The starting design was an 87-residue minibinder modelled against the ribosomal processing cysteine protease Prp from Bacillales, which it met mainly through one strand and one helix.

Target sequence: MIQVNIKWKNEQIAAFTMSGHADFAENGRDLVCAGASSIVFGMIGALEDMEGVPPIFEEEPGYLFYTVPEEFVTNGNVQILLNGMVNQLRSLAYSYPDHIKINSK

Starting binder: QPESTRPRIYDYRLRVDVAGRGRAHVRLPNGAPVHAIIEQAEPGVALVRATGVARKDLDRVAKYIVQIIMMKEDLDSIEVVSVTVVD

Structure prediction before any mutation:
């Protein structure tokens, strides 16, 4: 099961974790893992390309800890993009509740 | 080539305890990639070996790595004990 944990600071998204996204039985067959990974890594790329947010993160097999650089946390466009990412993940979790869960606190 | 712009390997020693070994990735605003291994060196001191760091970027890299650890460990501040060039 994929777990996404959103860390808030002062009503703004400051960090998030994703785990279990590499734990599928066979290569390329877990569509929920592929969907979640595409949403998250696609948004990390969009934050860099669209808003100049340098990616800072810690990564291990099946675990990601992404941190919004402190100077960007209060940027309104960055927060809209991050909330858009969370909205996409919630839509995926609504469709596949046995495969992915979003914890917002 | 200016010595301040050459990518080197730096060891940061931080006054903090970390759980296990971690790999951090940072992309600087100019697009330069930095990779760091974070591990406990001794009680109260973490070692961060950062690769791809130019001397001019030492403080910025420290800021980003410290921010990762502060957010992960739920801390308000971390002291940088030392910064040494490895190579």
């Amino acid at each position: 099961m994929i777990q996404v944990n959103i860390k808030w600071k002062n009503e703004q998204i400051a960090a998030f974790t994703m785990s279990g996204h590499a734990d599928f039985a066979e290569n390329g067959r877990d569509l929920v893992c592929a969907g979640a990974s595409s949403i998250v890594f696609g948004m990390i790329g969009a934050l860099e390309d669209m808003e100049g947010v340098p990616p800072i993160f810690e990564e291990e097999p099946g675990y990601l800890f992404y941190t919004v650089p402190e100077e960007f946390v209060t940027n309104g466009n960055v927060q809209i993009l991050l909330n858009g990412m969370v909205n996409q993940l919630r839509s995926l979790a609504y469709s596949y509740p046995d495969h992915i869960k979003i914890n917002s606190k | 080539q200016p010595e301040s712009t050459r990518p080197r390997i730096y060891d940061y020693r931080l006054r903090v305890d970390v759980a296990g070994r971690g790999r951090a990735h940072v992309r600087l605003p100019n697009g330069a990639p930095v990779h760091a291994i974070i591990e406990q060196a001794e009680p109260g001191v973490a070692l961060v070996r950062a690769t791809g760091v130019a001397r001019k970027d030492l403080d910025r890299v420290a800021k980003y790595i410290v921010q990762i650890i502060m957010m992960k460990e739920d801390l308000d501040s971390i002291e940088v004990v030392s910064v040494t060039v490895v190579d």

None of these binders was made or assayed, and all structures and binding outcomes are predictions.

Binder Arg23 and His25 in strand 2, with Arg27 in the following loop, paired backbone to backbone with target Glu59, Phe57 and Pro55. From helix 1, binder Tyr64, Ile68 and Met71 covered a largely nonpolar surface that included target Pro54, Ile56 and Phe65. Salt bridges joined binder Arg27, Lys63, Lys72 and Asp74 to target Glu48, Glu71, Glu58 and Lys7, respectively. Each design was compared with the parent sequence, meaning the best one up to that point.

## Design 1: G22N

G22N, in strand 2, was about level with the parent sequence by the score and was not kept. Glycine had only grazed target Glu58 and Glu60. Asparagine rested against Glu58, but this neutral contact brought no evident benefit.

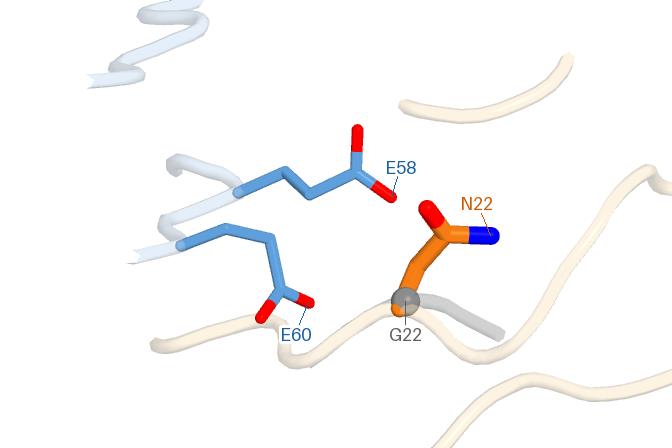
G22N beside target Glu58 and Glu60, with the old side chain in gray, the new one in orange and target residues in blue. Here and below, any dashes link polar atoms that lie close in one sampled model; a bond that most other predictions lack is treated as absent in the text.

## Design 2: R23Q

R23Q also left the score essentially unchanged, and arginine stayed. Both residues hydrogen-bonded to target Glu59 and Glu60 through their backbone, which probably explains why the side chain could be exchanged.

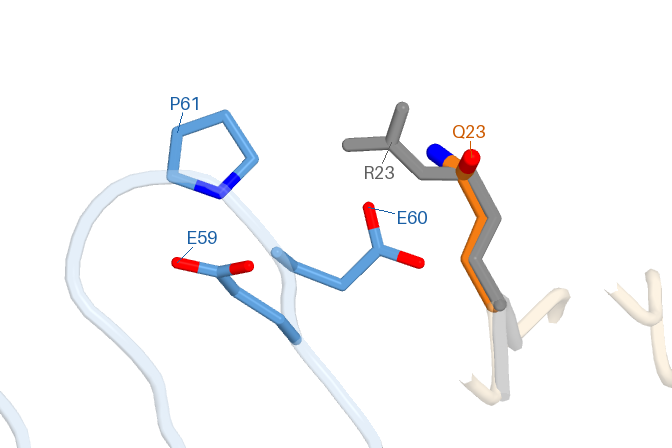
R23Q with target Glu59, Glu60 and Pro61.

## Design 3: Q67E

The helix edit Q67E was superior by the score and entered the parent sequence. Glutamine had lain against target Thr67, Pro69 and Glu70, hydrogen-bonding to the backbone of Val68 and Glu70. Glutamate kept only the bond to Glu70 and brought its negative charge near target Glu70 and Glu71. These contacts do not explain the gain.

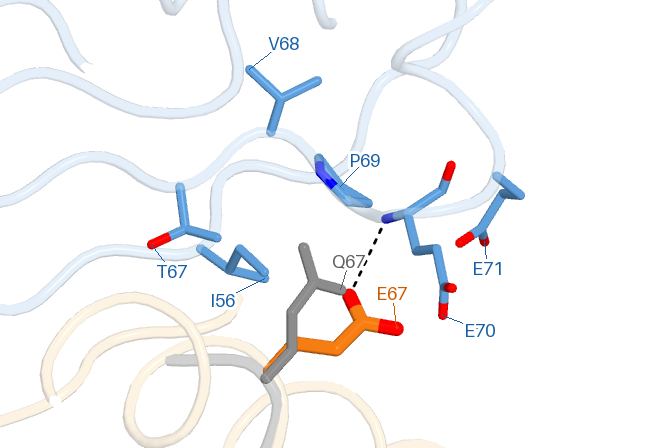
Q67E with target Ile56 and the stretch from Thr67 to Glu71.

## Design 4: Y64H

With Y64H, the design was far inferior by the score. Tyrosine had covered target Pro54 and Ile56 while hydrogen-bonding to Glu71. The histidine variant could not be placed reliably on the target, so it is only an inference that the smaller, more polar ring served these roles poorly.

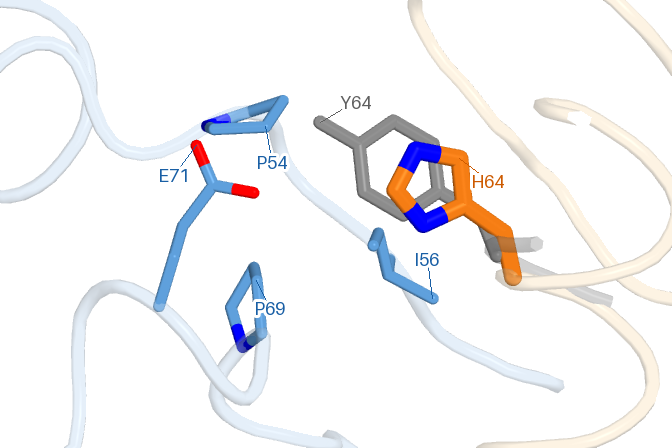
Y64H with target Pro54, Ile56, Pro69 and Glu71.

## Design 5: I68V

I68V proved inferior by the score. Isoleucine had reached from the helix to target Ile56 and Phe57. Valine is one carbon smaller and may have filled this hydrophobic site less well, although its modelled arrangement was too uncertain to show this.

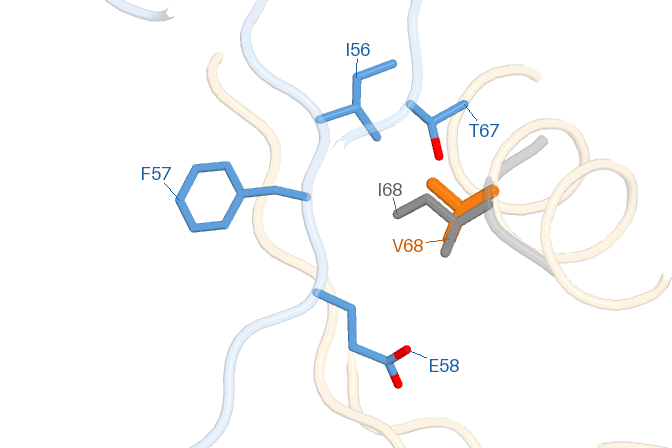
I68V among target Ile56, Phe57, Glu58 and Thr67.

## Design 6: G22R

G22R was far superior by the score and was carried forward with Q67E. Where glycine had made scant contact, arginine lay along target Glu58 and formed a salt bridge with it. The helix gained contacts too, from binder Glu67 to target Glu70 and from binder Ile68 to target Glu58 and Phe65. Since asparagine had reached Glu58 without benefit, the positive charge and longer reach were the likely advantages at this acidic strand.

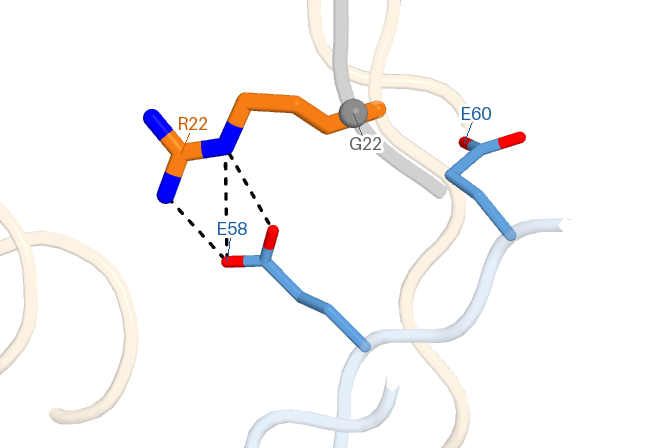
G22R beside target Glu58 and Glu60.

## Design 7: Y64A

By the score, Y64A was inferior to the new parent sequence. Alanine still touched target Ile56 but lost Pro54 and the hydrogen bond to Glu71. Binder Pro29 and Glu67 also lost their packing against target Pro54 and Glu70, respectively, suggesting that the ring supported its surroundings.

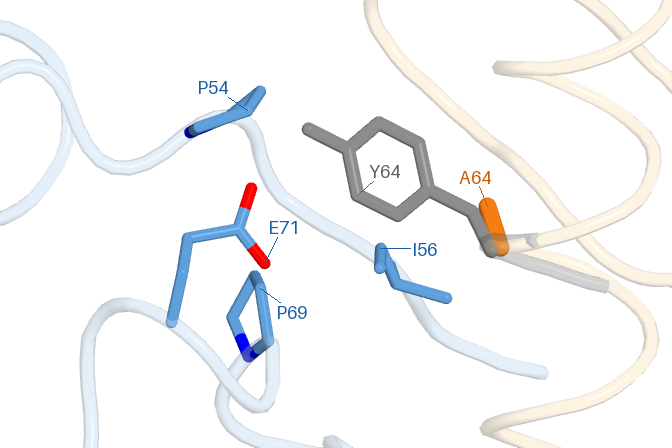
Y64A with target Pro54, Ile56, Pro69 and Glu71.

## Design 8: E67M

E67M gave a design far inferior by the score. Methionine removed the like-charge pairing and settled against target Ile56, Val68, Pro69 and Glu70, but gave up the hydrogen bond to the Glu70 backbone. Binder Met71 also lost contact with target Ala15. Both glutamine and glutamate had made that bond, so it may have mattered more than added nonpolar contact.

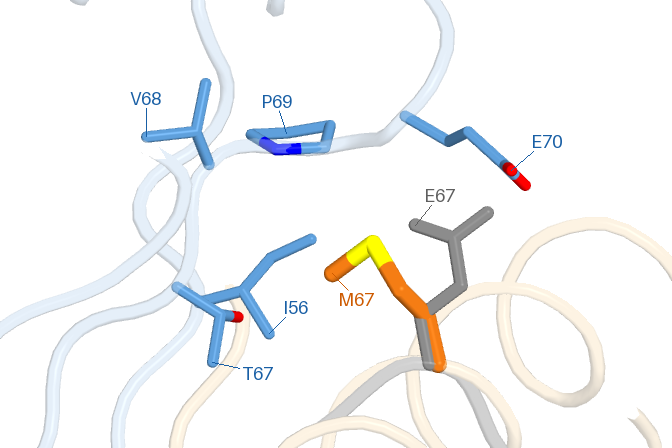
E67M with target Ile56 and the stretch from Thr67 to Glu70.

## Design 9: Y64V

Y64V was inferior by the score, and by a wide margin. Of the tyrosine's target partners, valine retained only Ile56. Binder Pro29 parted from target Pro54, and binder Ile68 from target Phe57 and Phe65. A β-branched residue suits a helix less well than alanine does, which might account for the larger penalty.

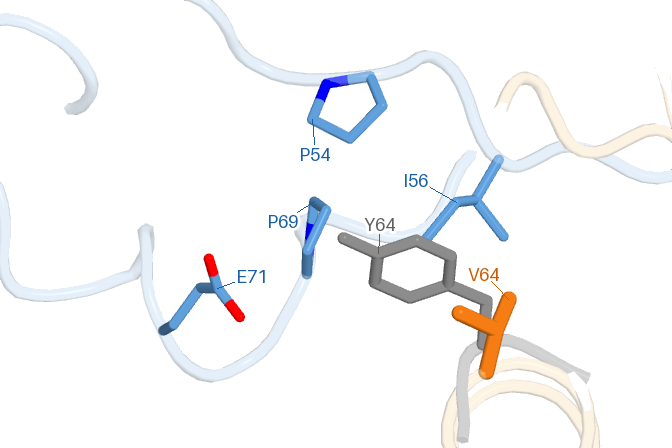
Y64V with target Pro54, Ile56, Pro69 and Glu71.

## Design 10: Y64D

Y64D was likewise far inferior by the score. Aspartate touched target Ile56 but lost Pro54 and the bond to Glu71, and binder Pro29 again left Pro54. New contacts, including a salt bridge from binder Arg60 to target Glu71, did not compensate. Placing a carboxylate against a nonpolar patch probably added to the cost of losing the ring.

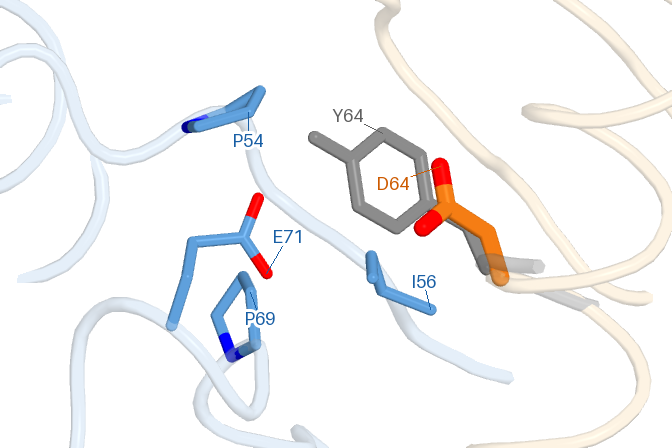
Y64D with target Pro54, Ile56, Pro69 and Glu71.

## Design 11: M71N

Further along the helix, M71N was inferior by the score. Methionine had spread across target Lys7, Lys9, Ala14, Ala15, Phe65 and Thr67. Asparagine kept the backbone hydrogen bond to Lys7 and added a bond to Lys9, but its packing shrank to Phe65 and Thr67. The new polar bond apparently could not replace a long, flexible hydrophobic chain.

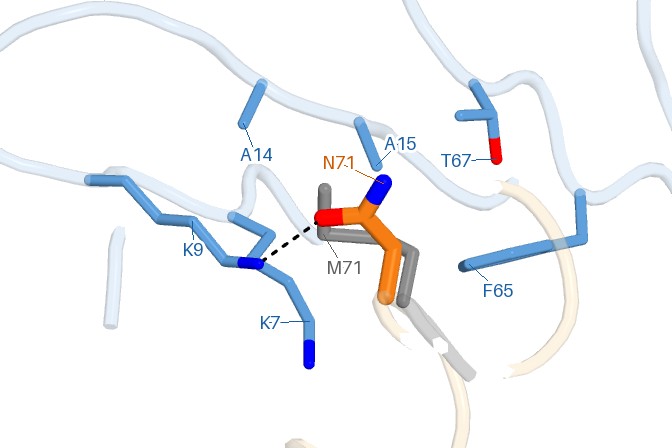
M71N among target Lys7, Lys9, Ala14, Ala15, Phe65 and Thr67.

## Design 12: H25G

The strand edit H25G was superior by the score and joined Q67E and G22R in the parent sequence. Glycine preserved the backbone pairing with target Phe57 while shedding the histidine's contacts with Phe57 and Glu59, and binder Pro29 lost target Pro54. The side chain was evidently dispensable, but these losses give no reason for the improvement.

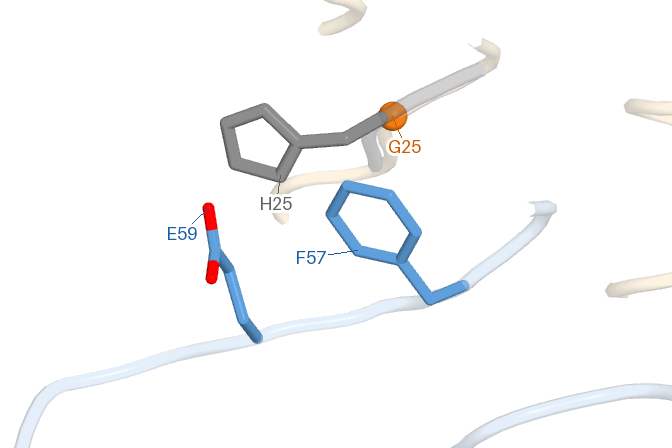
H25G beside target Phe57 and Glu59.

## Design 13: D74L

D74L, in the loop after the helix, was far inferior by the score. Aspartate had formed a salt bridge with target Lys7, which leucine hardly reached. Binder Met71 also lost its backbone hydrogen bond to that lysine and its contact with target Lys9. The charge pair may therefore have held this end of the interface in place.

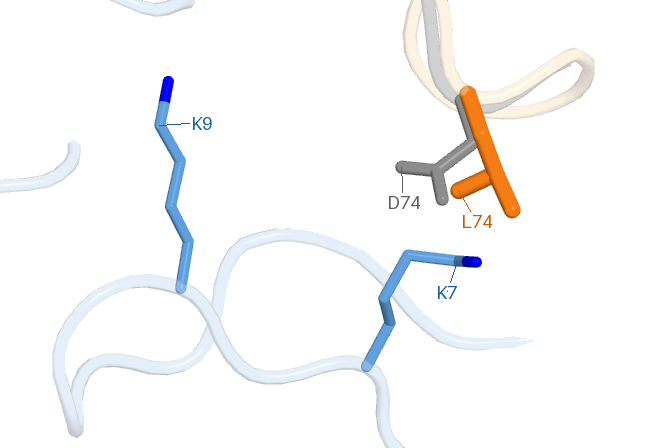
D74L with target Lys7 and Lys9.

## Design 14: D74E

D74E was comparable to the parent sequence by the score, and aspartate was retained. Glutamate preserved the salt bridge to target Lys7. Read alongside the leucine variant, this suggested that negative charge mattered more here than side-chain length.

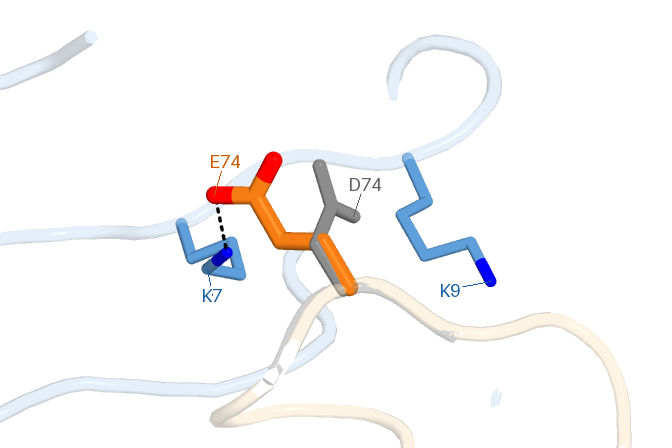
D74E with target Lys7 and Lys9.

## Design 15: K72L

The helix edit K72L left the design far inferior by the score. Lysine had touched target Phe65 and formed a salt bridge with Glu58. Leucine contacted both but could not pair with the charge, and binder Ile68 lost its contacts with the same residues. As at binder position 22, target Glu58 appeared to favor a positive partner.

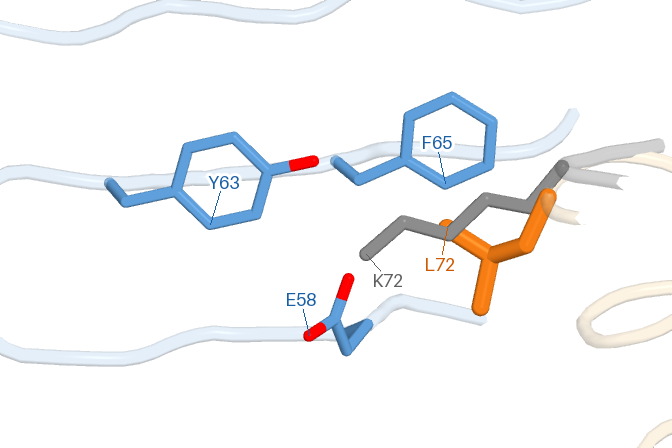
K72L with target Glu58, Tyr63 and Phe65.

## Design 16: Y64M

By the score, Y64M was far inferior. Methionine kept target Pro54 and Ile56 but lost Pro69, which tyrosine reached in this parent sequence, and the hydrogen bond to Glu71. Binder Val26 and Glu67 also lost their packing against target Ile56 and Glu70, respectively. Hydrophobicity alone seemed insufficient to replace the ring and its hydroxyl.

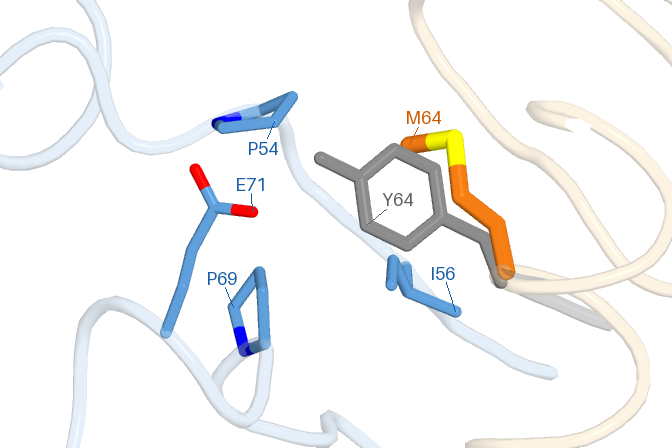
Y64M with target Pro54, Ile56, Pro69 and Glu71.

## The resulting binder

The best design combined G22R+H25G+Q67E. It was far superior to the start by the score, and its interface was predicted with confidence.

Final binder: QPESTRPRIYDYRLRVDVAGRRRAGVRLPNGAPVHAIIEQAEPGVALVRATGVARKDLDRVAKYIVEIIMMKEDLDSIEVVSVTVVD

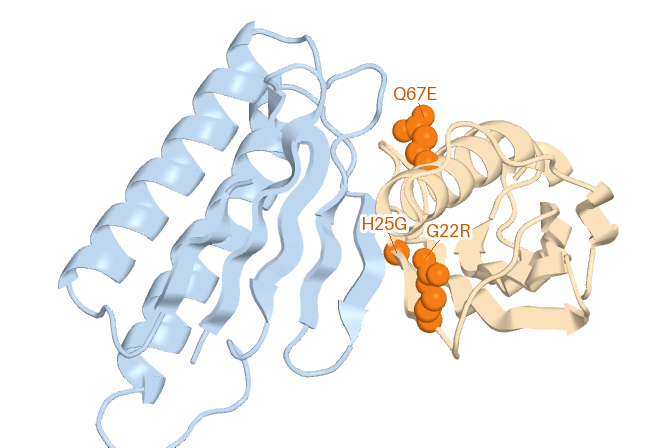
The final complex, with the target in pale blue, the binder in pale orange and the side chains that differ from the start as orange spheres.

Against this target, the predictions favor a binder that pairs its backbone with the target segment from Pro55 to Glu59 and lays a helix over the adjoining nonpolar surface. In the binder strand, positions 23 and 25 appear to work mainly through the backbone, with glutamine tolerated at the former and glycine preferred to histidine at the latter. In the helix, the favored residues are tyrosine at 64, for its ring and hydrogen bond, and the sizeable hydrophobic isoleucine and methionine at 68 and 71. Position 67 favors a polar residue that bonds to the backbone of target Glu70, with glutamate the best of those tried.

Around this core, predicted binding benefits from complementary charge: binder Arg22 and Lys72 facing target Glu58, and aspartate or glutamate at binder position 74 facing target Lys7. The predictions argue against replacing binder Tyr64, shortening the side chains at 68 or 71, or putting hydrophobic residues in place of the polar ones at 67, 72 and 74.